A tyrosine lay among isoleucines and a methionine on a helical face of the target, a thiosulfate sulfurtransferase from Bacillota. Two helices of an 87-residue minibinder met at this tyrosine, and the site extended onto neighbouring loops bearing polar and acidic groups.

The target sequence was: MKRDLKEVQIIDTREKDEYDGAVKYGEKIGGHIPEAINIPFSTLFNDNGTLKSNSDIETILTEAGITKDKKVVSYCTAGIRSAYMTIVLEMLGYSDSLNYDDSFYSWAASSSSEVIK

The starting binder was: SDDEEWNRRFRKLMIRRLRERIRRIRRNPKRPNPPFVKKTIKDMLKILKNFPKDDDIDEEERKELRELKEEAKEVLKELEELEEEAA

Predicted structure:
Amino acid sequence: MKRDLKEVQIIDTREKDEYDGAVKYGEKIGGHIPEAINIPFSTLFNDNGTLKSNSDIETILTEAGITKDKKVVSYCTAGIRSAYMTIVLEMLGYSDSLNYDDSFYSWAASSSSEVIK
Amino acid sequence: SDDEEWNRRFRKLMIRRLRERIRRIRRNPKRPNPPFVKKTIKDMLKILKNFPKDDDIDEEERKELRELKEEAKEVLKELEELEEEAA
Repeated sequence: MKRDLKEVQIIDTREKDEYDGAVKYGEKIGGHIPEAINIPFSTLFNDNGTLKSNSDIETILTEAGITKDKKVVSYCTAGIRSAYMTIVLEMLGYSDSLNYDDSFYSWAASSSSEVIK
Repeated sequence: SDDEEWNRRFRKLMIRRLRERIRRIRRNPKRPNPPFVKKTIKDMLKILKNFPKDDDIDEEERKELRELKEEAKEVLKELEELEEEAA
């Protein structure tokens, strides 16, 4: 991520315990990217495994404070779960949406990266 | 219906994204490191396991999902073999 973080909305799509600092996959340090909002990937799906409706997902996003007027970057541990979020955002009209493929595993490995618990 | 079209569009885009990602991995299967690649593949397999349960999935999508699943399993097996050799 090359841009100033204050101009970007960041979604951490991991589970809350990982967001809060749990290390499960060999990350160098636990926590989350500064300013990231936790919206677990699992919240996008109904109990039967189907994707929730547009209106239900849009409610989740707006209640979390995600707006369409700014860039949205999504991540997880390795960039696969967050790809769901990125696709959903694009389908809902969040036109400036990106997936951080290298995700938290790579972020945490950099000595210059700040991490919040 | 609108729900069916919403889910079908999501699956199409997600399958395309997974295919692109697995092809990237196969070109350089240890990058950035084996634990990262294993986590990536395990997440892909979890997702691919869930797609066959959709009632509206067509035969072409079923074929693509099978192929992606097999490719992902091949990479995972290769990484596990390399770890055994290094031990």

All structures here were models, and every effect on binding was predicted from them rather than measured. Each variant carried one mutation in the binder and was compared with the running best, initially the starting design.

The first variant, L13F, replaced a leucine in the binder's first helix that rested on the target's I87 and M91. Predicted affinity decreased. The phenylalanine reached the same residues and no others, which suggested that the larger, stiffer ring brought nothing useful to a patch that leucine already covered.

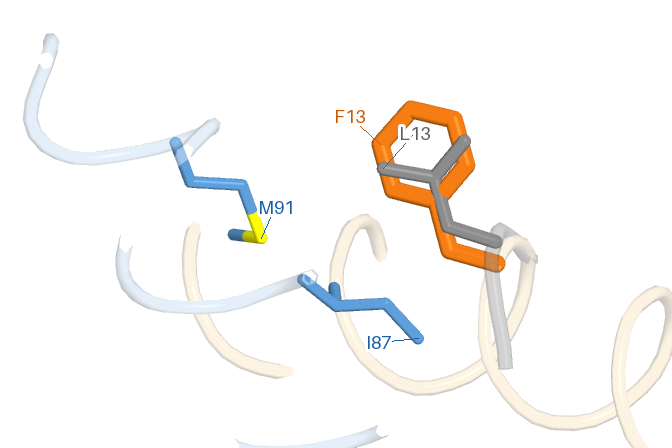
L13F beside target I87 and M91, with the old side chain in gray, the new one in orange and target residues in blue. Dashes in these pictures mark polar contacts in a single prediction; the discussion ignores those that don't recur across predictions.

M14D changed the next residue, a methionine lying against the target's A83, I87 and central tyrosine, Y84. This variant was expected to be a far weaker binder, and the model could not place it on the target with confidence. A short, charged side chain probably left this nonpolar surface poorly covered, while burying its carboxylate would have meant giving up favorable contact with water.

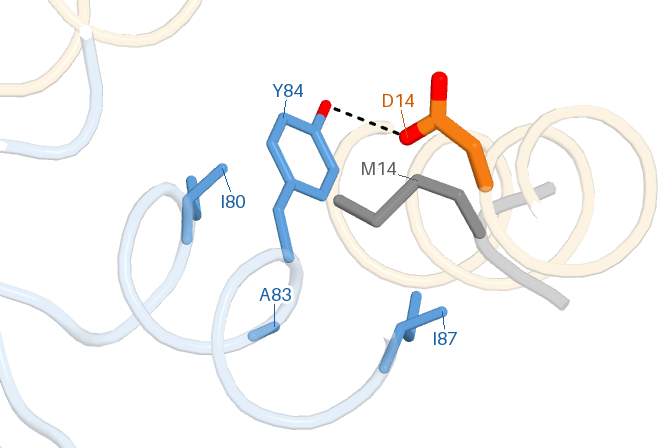
M14D with target I80, A83, Y84 and I87.

Farther along the first helix, R24W replaced an arginine that formed a salt bridge with the target's D101. The mutation was predicted to destabilize the complex. The tryptophan found no lasting partner, and contacts shifted along the binder's second helix. An aspartate in a loop apparently offered more to a flexible positive side chain than to an aromatic ring.

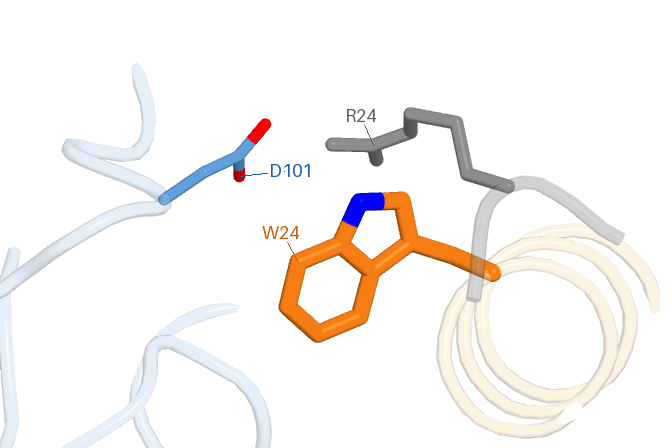
R24W with target D101.

R21L altered another first-helix arginine, which hydrogen-bonded to the backbone of the target's A78 and leaned on I80. The variant was inferior by the score. Leucine kept the contact with I80 but could not make the hydrogen bond. That loss seemingly outweighed gains elsewhere, including a salt bridge from binder D43 to target R81.

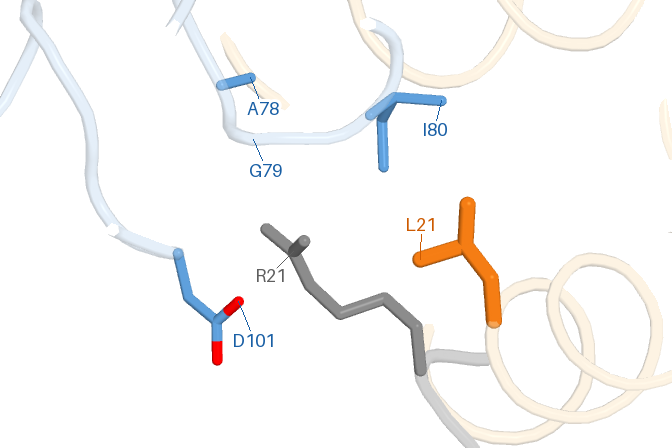
R21L with target A78, G79, I80 and D101.

In the second helix, K39L replaced a lysine that touched the target's Y25, T77 and A78 and lay close to the like charge of R81. Predicted affinity increased, and this variant became the running best. The leucine nestled against target Y25, A78 and Y105, while binder D43 paired with R81. The likely explanation was that a nonpolar side chain both suited the tyrosines and removed a repulsion from the target's arginine.

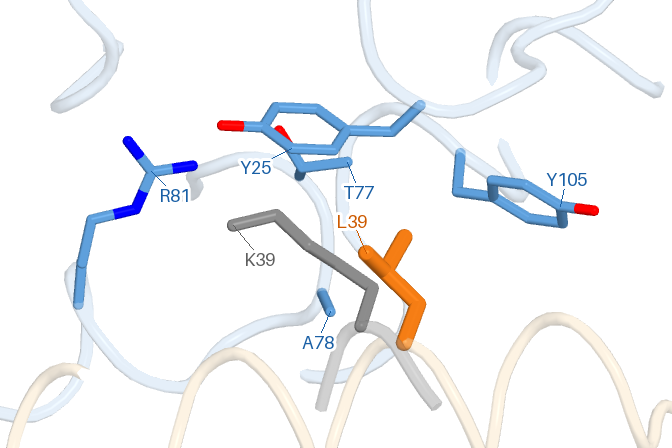
K39L with target Y25, T77, A78, R81 and Y105.

With L39 in place, R17F changed a first-helix arginine that only grazed the target's A83, T86, I87, E90 and N99. Predicted affinity was essentially unchanged, and the mutation was not kept. The ring settled on target I80 and A83, but binder R21 lost its hydrogen bond to A78. The added packing and the lost bond may have offset each other.

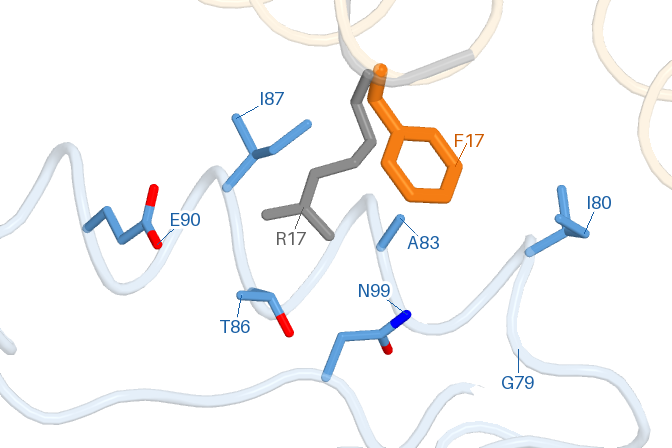
R17F with target G79, I80, A83, T86, I87, E90 and N99.

R21Y returned to the arginine beside the target's I80, which in the running best donated hydrogen bonds to the backbone of both A78 and G79. The variant was expected to be a weaker binder. Tyrosine retained only the packing on I80, and the bridge between binder D43 and target R81 disappeared. Although a tyrosine hydroxyl can donate a hydrogen bond, the rigid ring presumably could not present it where arginine had reached.

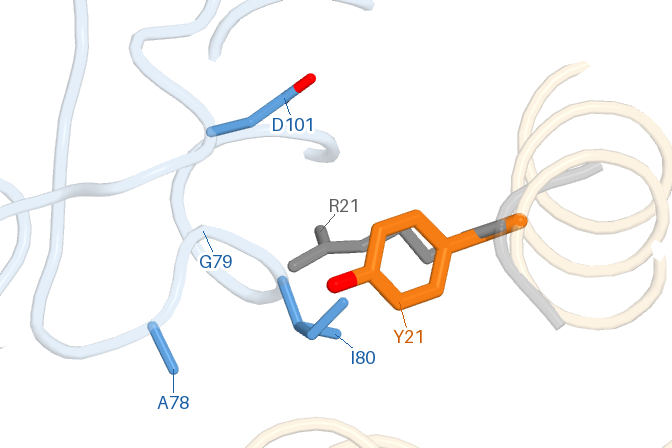
R21Y with target A78, G79, I80 and D101.

N33L mutated an asparagine in the loop between the binder's helices, which just brushed the target's Y105. By the score, the result was inferior. The leucine made no persistent contact, and binder F36 and L39 drew away from target D102 and Y105, respectively. The asparagine may have helped shape the approach to the second helix, although the contacts did not establish this.

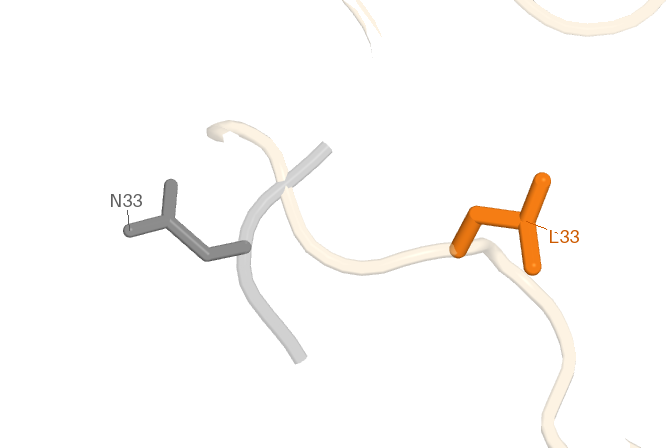
N33L, with the old binder laid onto the new pose and no target residue near enough to be drawn.

F36W enlarged a second-helix phenylalanine that sat against the target's A78, D102 and Y105. The variant scored about level with the running best and was set aside. Tryptophan hydrogen-bonded to target D102 and touched Y105 and S106, but it left A78, and binder R21 and D43 slipped off I80. The new polar contact thus seemed to be a trade with no net gain.

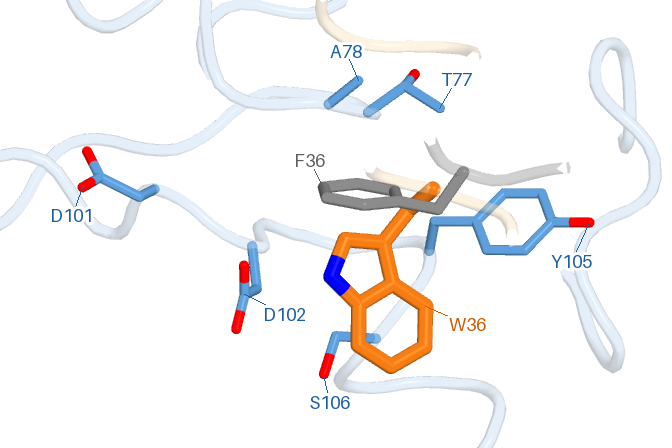
F36W with target T77, A78, D101, D102, Y105 and S106.

R21E reversed the charge of the arginine that bonded to the target's A78 and G79 backbone and rested on I80. It was predicted to destabilize the complex. Glutamate still touched I80, and binder R17 picked up a salt bridge to target D101, but a carboxylate could not donate hydrogen bonds to backbone carbonyls. Leucine, tyrosine and glutamate had all kept the packing and lost the backbone bonding, pointing to the latter as arginine's likely contribution.

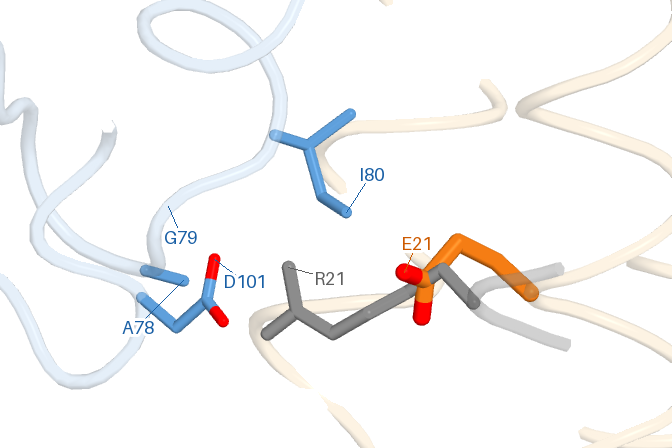
R21E with target A78, G79, I80 and D101.

F36I put a smaller, branched side chain in place of the ring against the target's A78, D102 and Y105. Predicted affinity hardly moved, so the phenylalanine stayed. Isoleucine kept the same partners, and binder T40 gained a hydrogen bond to the A78 backbone, as it had with F36W. This position appeared to accept hydrophobic side chains of quite different shapes.

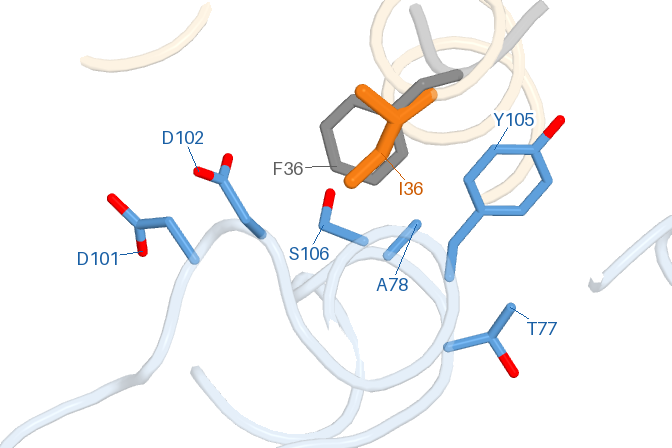
F36I with target T77, A78, D101, D102, Y105 and S106.

Back in the first helix, R9N shortened an arginine that lay along the target's M91. The variant was expected to bind more weakly. Asparagine scarcely reached the methionine, so the arginine had probably served through the hydrocarbon portion of its long side chain. Asparagine's lower preference for helices may also have mattered.

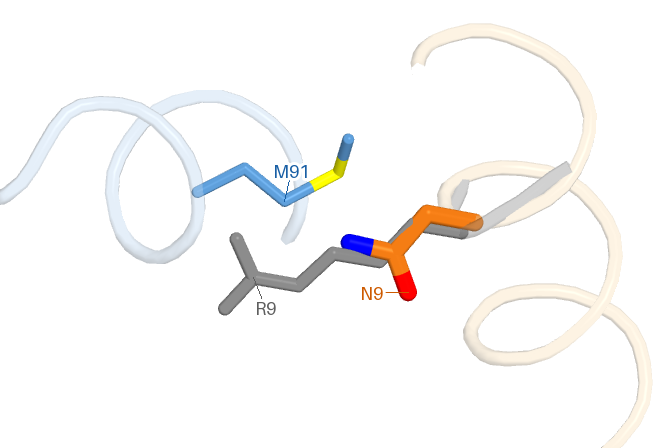
R9N with target M91.

W6Q replaced a first-helix tryptophan that spread across the target's L51, S53, N54, M91 and L92 and hydrogen-bonded to the backbone of K52. Predicted affinity fell. Glutamine bonded to target N54 and still touched M91, but most of the packing was gone, and binder R9 also lost hold of M91. A new hydrogen bond was apparently poor compensation for the broad surface of an indole.

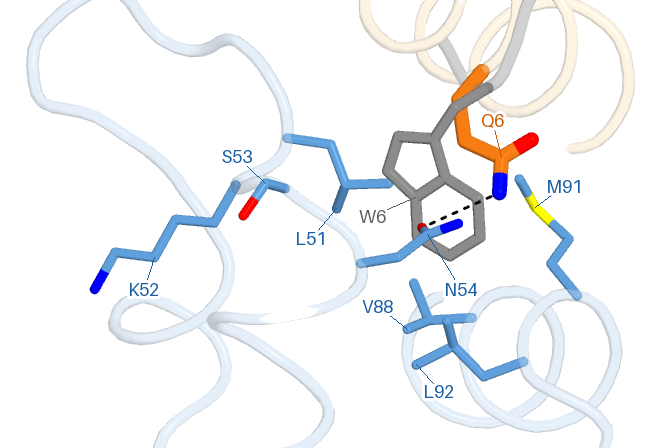
W6Q with target L51, K52, S53, N54, V88, M91 and L92.

M14Y introduced a ring in place of the first-helix methionine, whose packing in the running best was confined to the target's Y84. The mutation was predicted to stabilize the complex, and the variant became the running best. The new tyrosine also lay on Y84. In the loop after the binder's second helix, the F51 backbone gained a hydrogen bond to Y84, and P52 met target F45. In contrast to aspartate, a large, uncharged ring plausibly covered Y84 well and helped seat that loop.

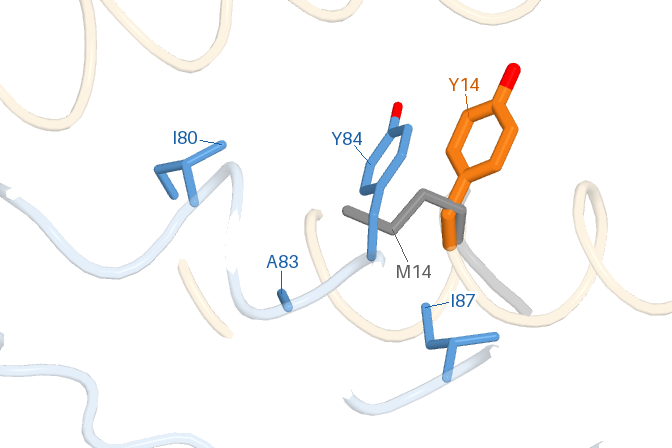
M14Y with target I80, A83, Y84 and I87.

On the binder now carrying Y14 and L39, F10W enlarged a first-helix phenylalanine surrounded by the target's F45, L51, Y84, I87, V88 and M91. Predicted affinity decreased sharply. Tryptophan lost touch with I87 and V88, while binder I47 left target I80 and R81, and binder F51 left F41. New backbone hydrogen bonds from binder N7 and Y14 did not make up the difference. The indole was probably too large for the pocket and displaced the surrounding interface.

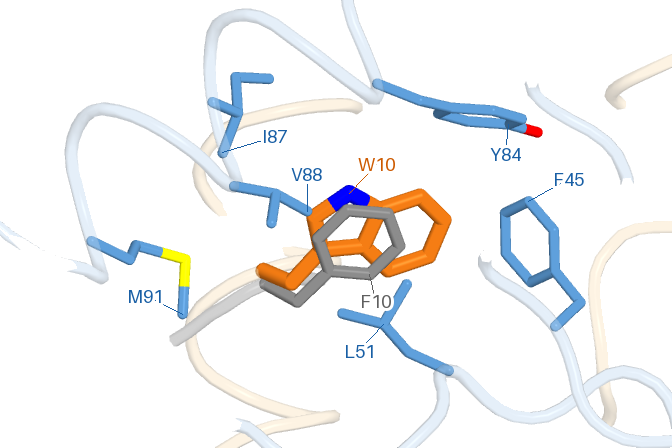
F10W with target F45, L51, Y84, I87, V88 and M91.

N50S changed an asparagine in the binder's second helix that had no stable contact with the target. The variant was far inferior by the score. Serine made no lasting contact either, yet binder I47 again lost target I80 and R81, and N7 and Y14 formed the same backbone bonds seen with F10W. The effect may have been indirect, through the binder's own shape, but the contacts left its size unexplained.

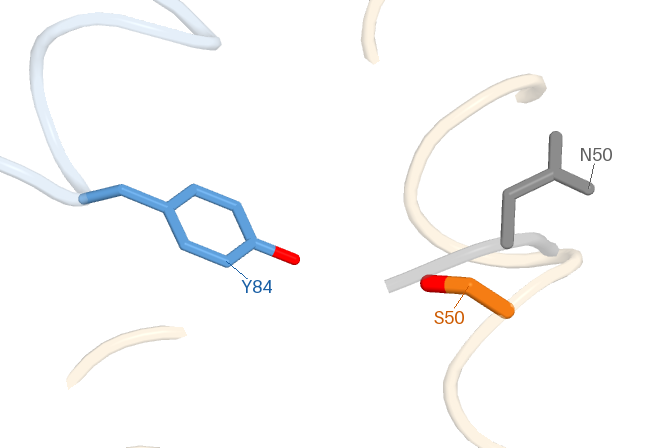
N50S with target Y84.

The best design overall carried K39L and M14Y. It was expected to be a far stronger binder than the starting design, and its interface was modelled with confidence.

Its sequence was: SDDEEWNRRFRKLYIRRLRERIRRIRRNPKRPNPPFVKLTIKDMLKILKNFPKDDDIDEEERKELRELKEEAKEVLKELEELEEEAA

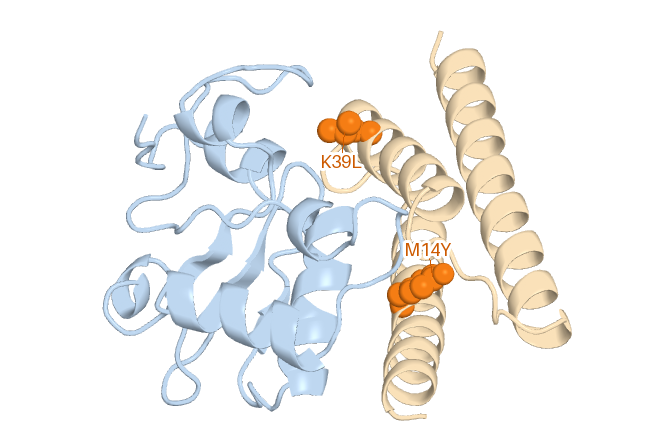
The final complex, with the target in pale blue, the binder in pale orange and the side chains that differ from the start as orange spheres.

For the target's hydrophobic face, the predictions favored a row of fitted side chains on the binder's first helix: tryptophan at 6, phenylalanine at 10, leucine at 13 and tyrosine at 14, with a long side chain at 9 to reach target M91. For the target's loops, they favored arginine at binder position 21, to bond with the A78 and G79 backbone, and at 24, to pair with D101. On the second helix, they preferred leucine at 39 beside target Y25 and Y105. The better models also had binder D43 paired with target R81 and binder I47 against I80, though neither binder residue was mutated. Position 36 tolerated varied hydrophobic residues, and 17 accepted arginine or phenylalanine.

The predictions argued against a negative charge at binder position 14, a positive charge at 39 near target R81, extra bulk at 10 or 13, and smaller polar residues at 6 or 9. They also favored keeping the asparagines at 33 and 50, despite how little either touched the target.